# Side-chain preferences of an antibody Fv directed against TusB

The target was the sulfurtransferase complex subunit TusB from Thalassotalea, or possibly one domain of it. Its site comprised a patch of strands, the helices alongside, and neighbouring loops.

Target sequence: MLHIIRQSPFQQDISHELACLLTSHDEVVLIDDGVYFCQCLHLQLLLDKSKTVYLVQEHAQARGISAAKGTLGITFDELSTLILEANKTLTWQT

Starting Fv: VH: EVQLQQSGTVLARPGASVKMSCEASGYTFTSYLIHWVKQRPGQGLEWIGAIAPKRGFTSYIQKFKGKAKLTAVTSTTSVYMELSSLTNEDSAVYYCTLDVGSDPRGYWGQGTLVTVSA VL: EIVLTQSPVTLSVTPGDSVSLSCRASRDIGNKLHWFQQTSHESPRLLIKYASQLVSGIPSRFSGSGSGTDFTLSINSVETEDFGMYFCQQGLDDQDTFGGGTKLEIK

Heavy- and light-chain residues carry the prefixes H: and L:, and unprefixed residues belong to the target. Numbering is sequential along each chain. Each variant was made from, and compared with, the best design so far, called the current lead. Every structure and binding outcome described here was predicted by computation, and none was measured.

## 1. L:Gly91 to Phe

In CDR-L3, L:Gly91, which only grazed the target's Lys69, was swapped for Phe. The modelled interaction got weaker, and the starting design was kept. The ring packed against Lys69, and H:Arg105 no longer lay near that like charge. These apparently favourable changes did not explain the loss.

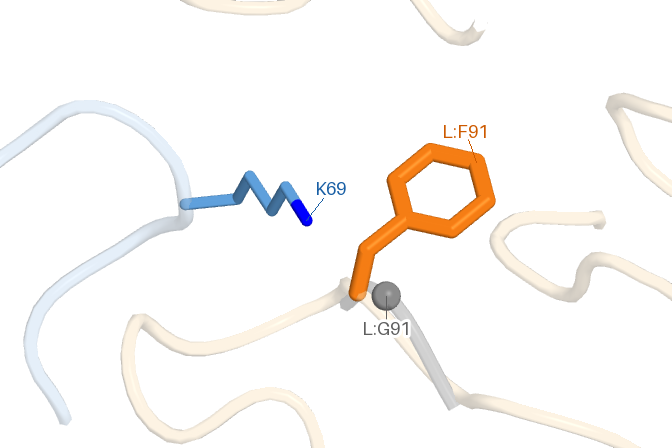
L:Gly91 to Phe beside Lys69, with the old side chain gray, the new one orange and target residues blue. In every panel, a dashed line is a polar contact in that particular model; some don't hold up in repeat predictions, and the text doesn't count them.

## 2. H:Arg105 to Phe and L:Asp93 to Leu

H:Arg105 in CDR-H3 sat close to the similarly charged Lys69, while L:Asp93 in CDR-L3 brushed the loop from Ser66 to Lys69. Swapping them for Phe and Leu, respectively, was predicted to destabilize the complex severely, and the variant was discarded. It could not be placed reliably on the target, so neither swap could be assessed separately.

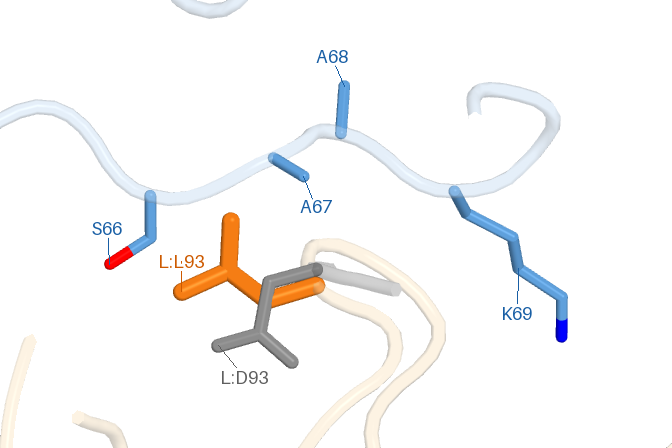
L:Asp93 to Leu, with Ser66, Ala67, Ala68 and Lys69.

## 3. H:Tyr32 to Asp and H:Gly101 to Pro

H:Tyr32 in CDR-H1 made marginal contact with Lys51, and H:Gly101 in CDR-H3 had no consistent partner. Their replacement by Asp and Pro was expected to enhance affinity, making this variant the current lead.

H:Pro101 packed against Lys51 and hydrogen-bonded through its backbone to Gln44, whereas H:Asp32 only skimmed Lys51 and Thr52. H:Tyr27 gained a hydrogen bond to Lys51 and H:Ser31 one to the Ser50 backbone, although H:Ser59 left Leu72. Proline may have stiffened the loop usefully, but the credit belonged to the pair.

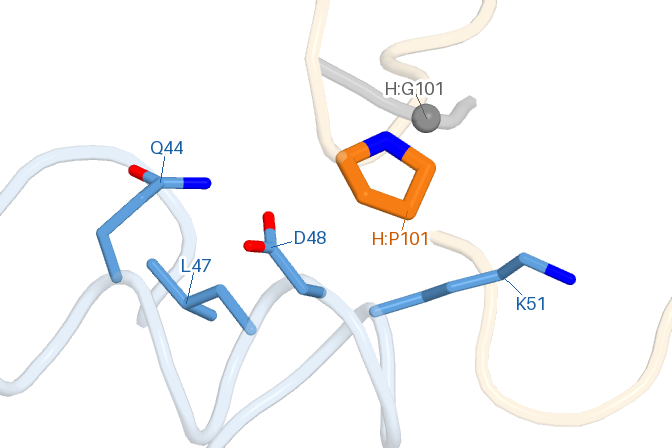
H:Gly101 to Pro near Gln44, Leu47, Asp48 and Lys51, with the earlier binder superposed on the variant's pose.

## 4. H:Lys54 to His

H:Lys54 in CDR-H2 packed and formed a salt bridge with Glu27, and hydrogen-bonded to the His25 backbone. With His there, predicted affinity was essentially unchanged, and the swap was not adopted.

The imidazole hydrogen-bonded to Glu27, Thr52 and Tyr54 and rested on Lys51, while H:Phe57 reached Thr81. The recently gained bonds of H:Tyr27 and H:Ser31 disappeared, as did the packing of H:Leu33 on Thr52. One polar network had apparently replaced another of similar value.

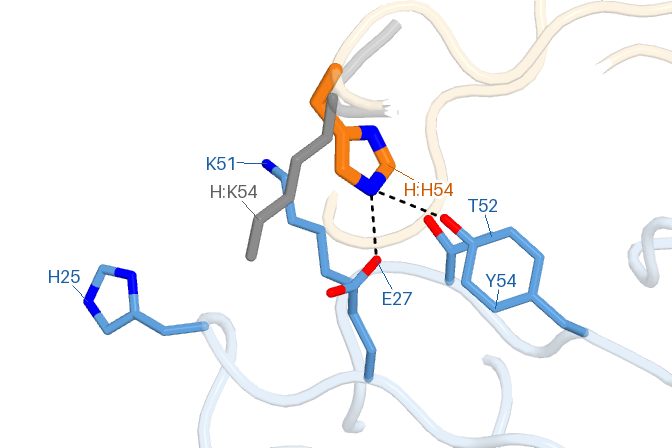
H:Lys54 to His, with His25, Glu27, Lys51, Thr52 and Tyr54.

## 5. H:Leu33 to Ile and H:Arg55 to Met

H:Leu33 in CDR-H1 lay against Thr52 and Leu72, and H:Arg55 in CDR-H2 bridged Glu27 and Glu85 while packing on Leu82. The swaps to Ile and Met were expected to hurt badly, so the current lead stood. No dependable binding geometry emerged. Methionine cannot form salt bridges, and isoleucine branches closer to the backbone than leucine; either difference could have been responsible.

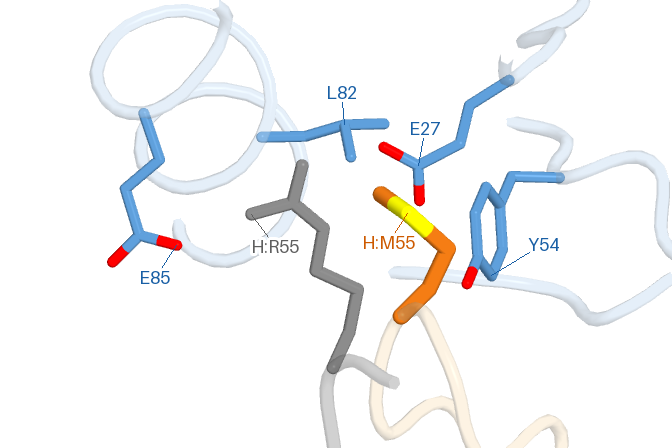
H:Arg55 to Met near Glu27, Tyr54, Leu82 and Glu85, with the variant superposed on the earlier design's pose.

## 6. H:Ser31 to Trp and L:Asp94 to Phe

H:Ser31 in CDR-H1 hydrogen-bonded to Thr52 and the Ser50 backbone. L:Asp94 in CDR-L3 packed on Ala67 and shared a main-chain hydrogen bond with it. Installing Trp and Phe, respectively, weakened the modelled interaction, and both were dropped.

H:Trp31 packed against His25 and Lys51 and kept a bond to Thr52, but the Ser50 bond was lost and H:Pro101 came off Lys51. L:Phe94 retained its Ala67 contacts and reached Thr71 and Leu72. The added bulk may have displaced better-fitting contacts.

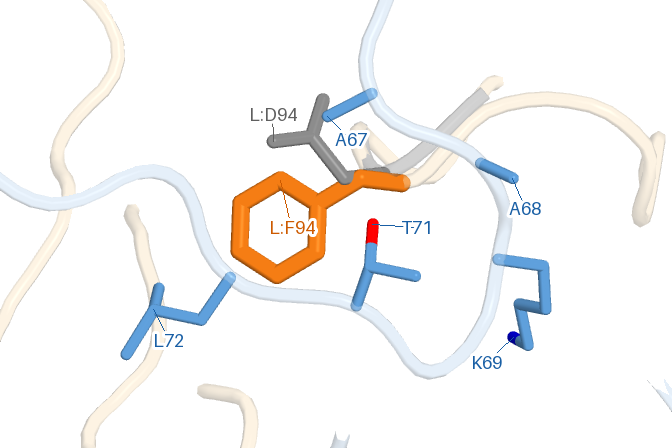
L:Asp94 to Phe, with Ala67, Ala68, Lys69, Thr71 and Leu72.

## 7. L:Asp94 to Val

The same aspartate, resting on Ala67 and bonded to its backbone, was next swapped alone for Val. This was predicted to stabilize the complex, and the variant became the current lead.

Valine preserved the Ala67 contacts. H:Ser59 returned to Leu72 and H:Ser31 packed on Lys51, although the H:Tyr27 bond to Lys51 and the H:Ser31 bond to Ser50 lapsed. A compact nonpolar group probably suited the methyl of Ala67 better than a carboxylate, which is costly to strip of water.

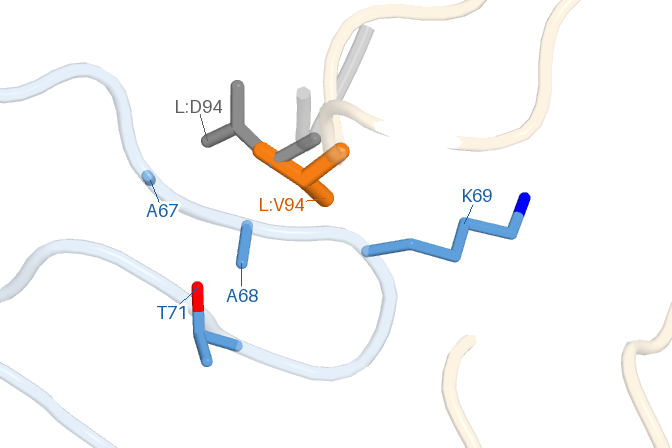
L:Asp94 to Val, with Ala67, Ala68, Lys69 and Thr71.

## 8. H:Asp32 to Tyr and L:Asp93 to Leu

H:Asp32, in faint contact with Lys51 and Thr52, reverted to Tyr, and L:Asp93, at the fringe of the Ser66 loop, became Leu. The modelled interaction grew stronger, and both swaps entered the current lead.

H:Tyr32 packed on Lys51, L:Leu93 on Ser66 and H:Lys54 on Glu27, while H:Leu33 lost Thr52 and Gly70. Replacing loosely engaged carboxylates with packing side chains plausibly helped, though their contributions were not separated. Leucine's acceptance here also cast suspicion on H:Phe105 in variant 2.

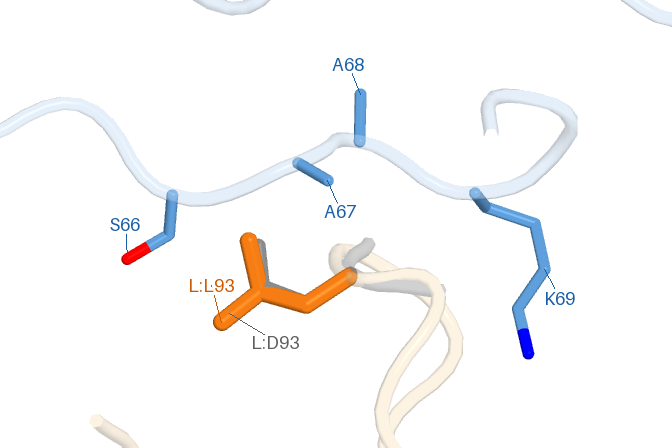
L:Asp93 to Leu beside Ser66, Ala67, Ala68 and Lys69.

## 9. H:Leu33 to Tyr and H:Ala52 to Gln

H:Leu33 contacted Leu72, and H:Ala52 in CDR-H2 sat against the target's Tyr54. Swapping them for Tyr and Gln was expected to reduce affinity sharply, and neither was retained. The variant had no trustworthy placement. Both residues faced the strands, where there may have been little room for larger, more polar side chains.

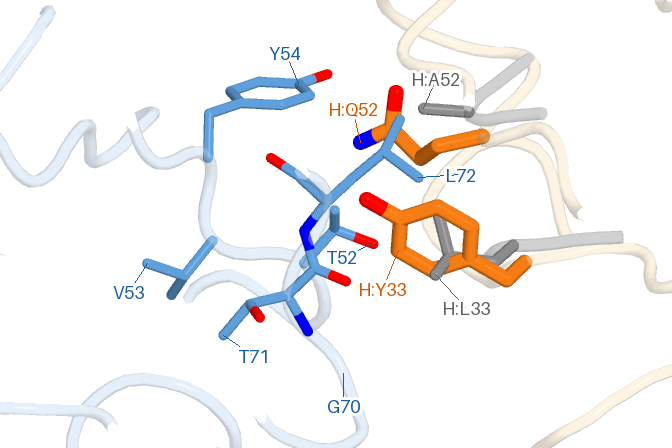
H:Leu33 to Tyr and H:Ala52 to Gln near Thr52, Val53, Tyr54, Gly70, Thr71 and Leu72, with the variant superposed on the earlier design's pose.

## 10. L:Gln89 to Ile and L:Leu93 to Phe

In CDR-L3, L:Gln89 scarcely reached Lys69 and L:Leu93 rested on Ser66. Their swaps to Ile and Phe left the modelled interaction about as strong as before, and the current lead was kept. L:Ile89 had no persistent target contact. L:Phe93 still covered Ser66 and added a hydrogen bond from its backbone to Lys69, with no evident net benefit.

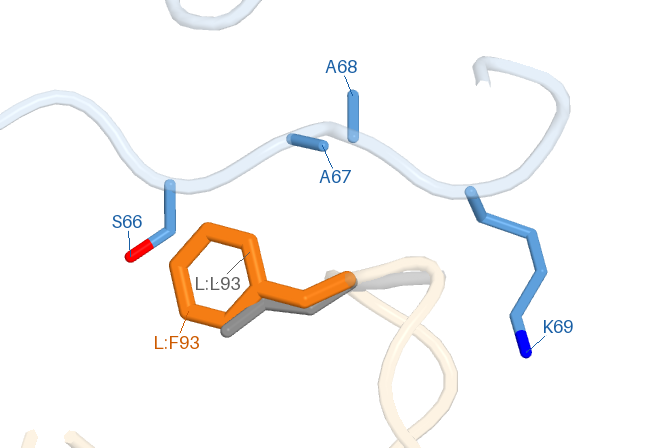
L:Leu93 to Phe, with Ser66, Ala67, Ala68 and Lys69.

## 11. H:Arg105 to Ser

H:Arg105, still near the positive charge of Lys69, was shortened to Ser. The swap was expected neither to help nor to hurt, so arginine stayed. Serine made no lasting contact with the target. Any repulsion had therefore probably been mild, and the loss in variant 2 more likely reflected the added aromatic ring than the missing arginine.

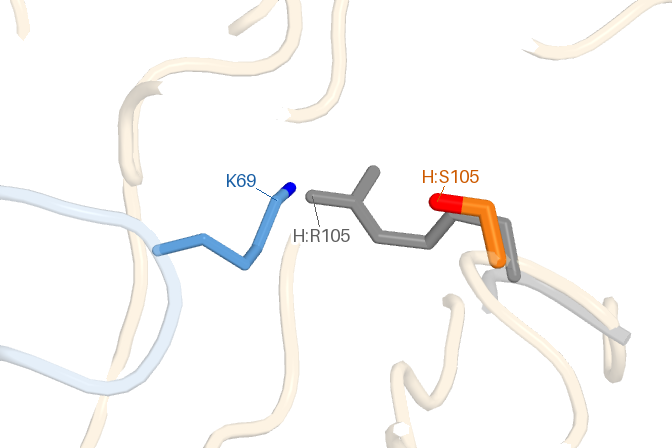
H:Arg105 to Ser, with Lys69.

## 12. L:Leu93 to Asp and L:Val94 to Ala

L:Leu93, packed on Ser66, returned to Asp, and L:Val94, packed and backbone-bonded to Ala67, became Ala. Together they were predicted to destabilize the complex and were set aside.

L:Asp93 merely skirted the loop, while L:Ala94 maintained the Ala67 contacts. H:Ser31 lost its backbone bond to Thr52, and H:Asp99 its packing on Lys69. A restored charge, a smaller nonpolar surface, or both may have loosened the fit.

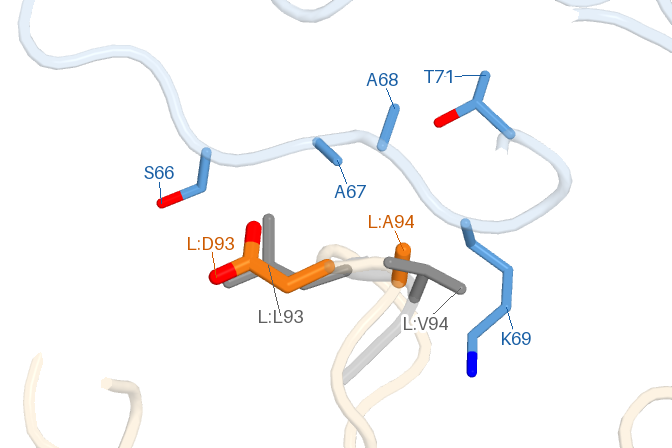
L:Val94 to Ala and L:Leu93 to Asp, with Ser66, Ala67, Ala68, Lys69 and Thr71.

## 13. H:Leu33 to Ile and L:Val94 to Lys

H:Leu33, against Leu72, was swapped for Ile, and L:Val94, against Ala67, for Lys. The modelled interaction became much weaker, leaving the current lead in place.

H:Ile33 only brushed Gly70, Thr71 and Leu72. L:Lys94 held Ala67 and extended to Leu72, but packing was lost between H:Ala52 and Tyr54, H:Ser59 and Leu72, and H:Asp99 and Lys69. As in variant 5, isoleucine may have fitted the strands poorly, although a charge beside Leu72 could also have contributed.

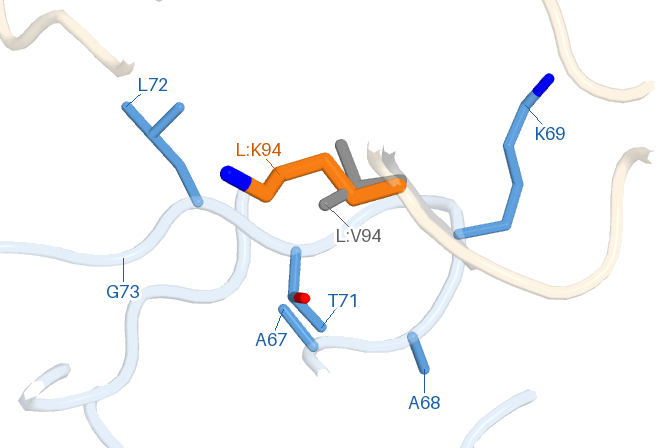
L:Val94 to Lys, with Ala67, Ala68, Lys69, Thr71, Leu72 and Gly73.

## 14. H:Lys54 to Arg and L:Leu93 to Glu

H:Lys54, which lay against Glu27, became Arg, and L:Leu93, on Ser66, became Glu. Expected affinity hardly moved, and the pair was not carried forward. H:Arg54 added a salt bridge to Glu27 and a hydrogen bond to the His25 backbone, while L:Glu93 both packed and hydrogen-bonded with Ser66. These polar bonds may simply have replaced bonds to water.

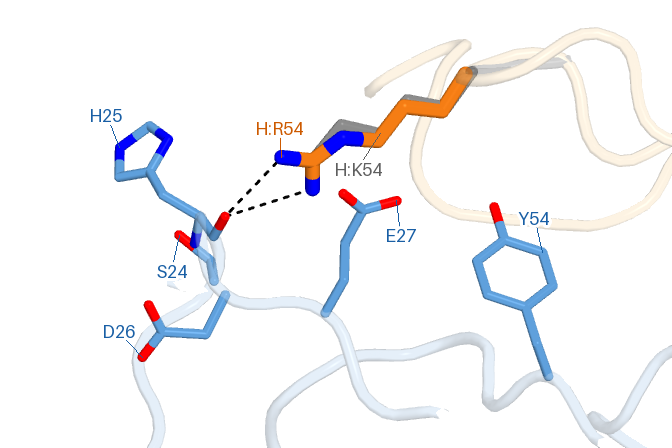
H:Lys54 to Arg, with Ser24, His25, Asp26, Glu27 and Tyr54.

## 15. L:Leu93 to Asn

L:Leu93, the partner of Ser66, was swapped alone for Asn. The predicted stability of the complex stayed much the same, and leucine remained. Asparagine made only glancing contact with Ser66 through Lys69. Packing on Ser66 thus seemed dispensable, suggesting that any benefit at this position in variant 8 came from removing aspartate.

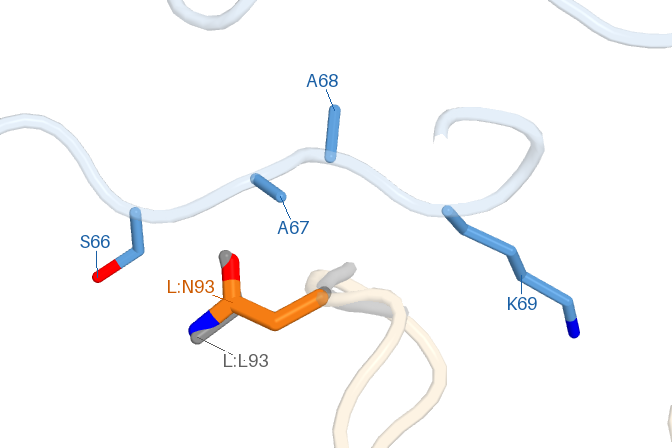
L:Leu93 to Asn, with Ser66, Ala67, Ala68 and Lys69.

## 16. H:Lys54 to Arg and H:Phe57 to Leu

H:Lys54 contacted Glu27, and H:Phe57, also in CDR-H2, spanned Tyr54, Ile74, Glu78 and Leu82. Swapping them for Arg and Leu was expected to reduce affinity, and the current lead was retained.

H:Arg54 made the same contacts as in variant 14, whereas H:Leu57 kept Tyr54, Ile74 and Glu78 but fell short of Leu82. Since arginine had been tolerated earlier, losing the broad aromatic ring was the likelier cause.

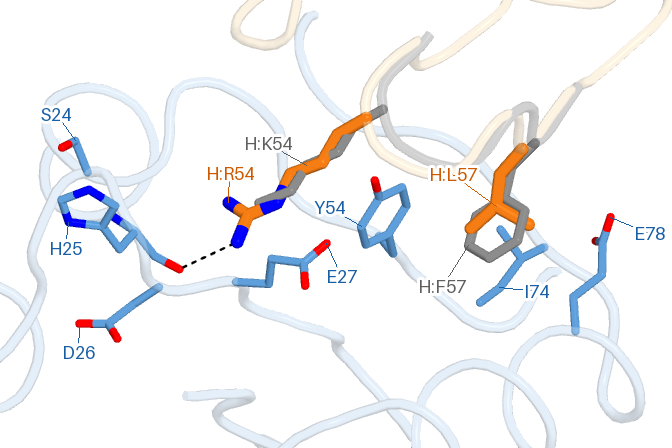
H:Phe57 to Leu and H:Lys54 to Arg, with Ser24, His25, Asp26, Glu27, Tyr54, Ile74 and Glu78.

## 17. H:Asp99 to Met and L:Leu92 to Arg

H:Asp99 in CDR-H3 packed against Lys69 in a salt bridge, and L:Leu92 in CDR-L3 shared a main-chain hydrogen bond with that lysine. The swaps to Met and Arg were predicted to destabilize the complex greatly and were rejected. No reliable arrangement was obtained. Removing the counter-charge of Lys69 while adding a positive charge nearby was a plausible cause, though the effects could not be separated.

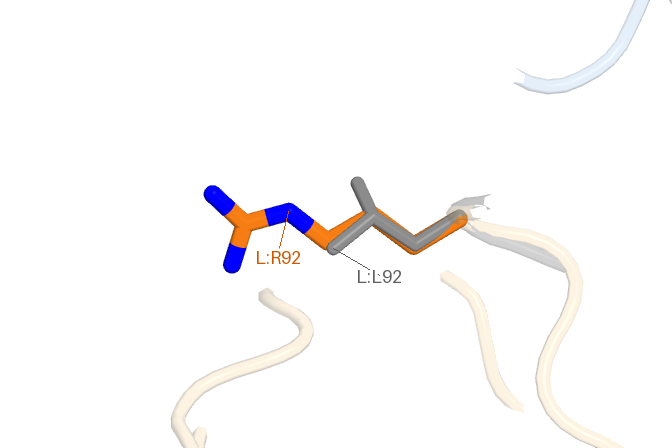
L:Leu92 to Arg, with the variant superposed on the earlier design's pose and no target residue near enough to be drawn.

## The final design and what TusB favoured

Variant 8 was the best overall, with a confidently modelled interface and far stronger predicted binding than the start. It carried H:Gly101 to Pro, L:Asp93 to Leu and L:Asp94 to Val, although the proline was no longer among the target-contacting residues.

Final Fv: VH: EVQLQQSGTVLARPGASVKMSCEASGYTFTSYLIHWVKQRPGQGLEWIGAIAPKRGFTSYIQKFKGKAKLTAVTSTTSVYMELSSLTNEDSAVYYCTLDVPSDPRGYWGQGTLVTVSA VL: EIVLTQSPVTLSVTPGDSVSLSCRASRDIGNKLHWFQQTSHESPRLLIKYASQLVSGIPSRFSGSGSGTDFTLSINSVETEDFGMYFCQQGLLVQDTFGGGTKLEIK

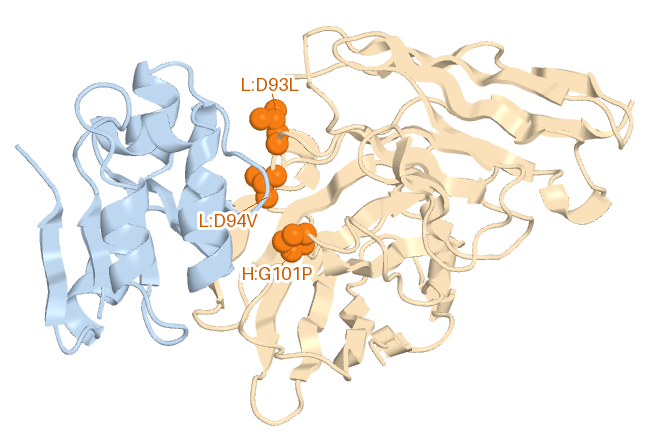
The final complex, with the target pale blue, the binder pale orange and side chains differing from the start as orange spheres.

The predictions favoured a closely fitted nonpolar centre: H:Leu33 on Leu72, a small H:Ala52 on Tyr54, and an aromatic H:Phe57 reaching from Tyr54 and Ile74 to Leu82. Complementary charges flanked it, with H:Arg55 pairing with Glu27 and Glu85, and H:Asp99 with Lys69. H:Ser31 and H:Tyr32 covered Lys51. Support for these choices came from contacts and paired swaps, so individual requirements remained inferences.

CDR-L3 held Ala67 and Lys69 through backbone hydrogen bonds, and a compact nonpolar valine at L:94 was the only swap predicted to help in isolation. L:93 accepted Leu, Phe, Glu or Asn, H:54 accepted Lys, His or Arg, and H:105 accepted Arg or Ser.

The predictions argued against Phe at L:91 and Asp at L:94. Less certainly, they disfavoured aromatic bulk at H:31 and H:105, Asp at L:93, Arg at L:92, reshaping H:Leu33 or H:Ala52, shrinking H:Phe57, and removing the charge of H:Arg55 or H:Asp99.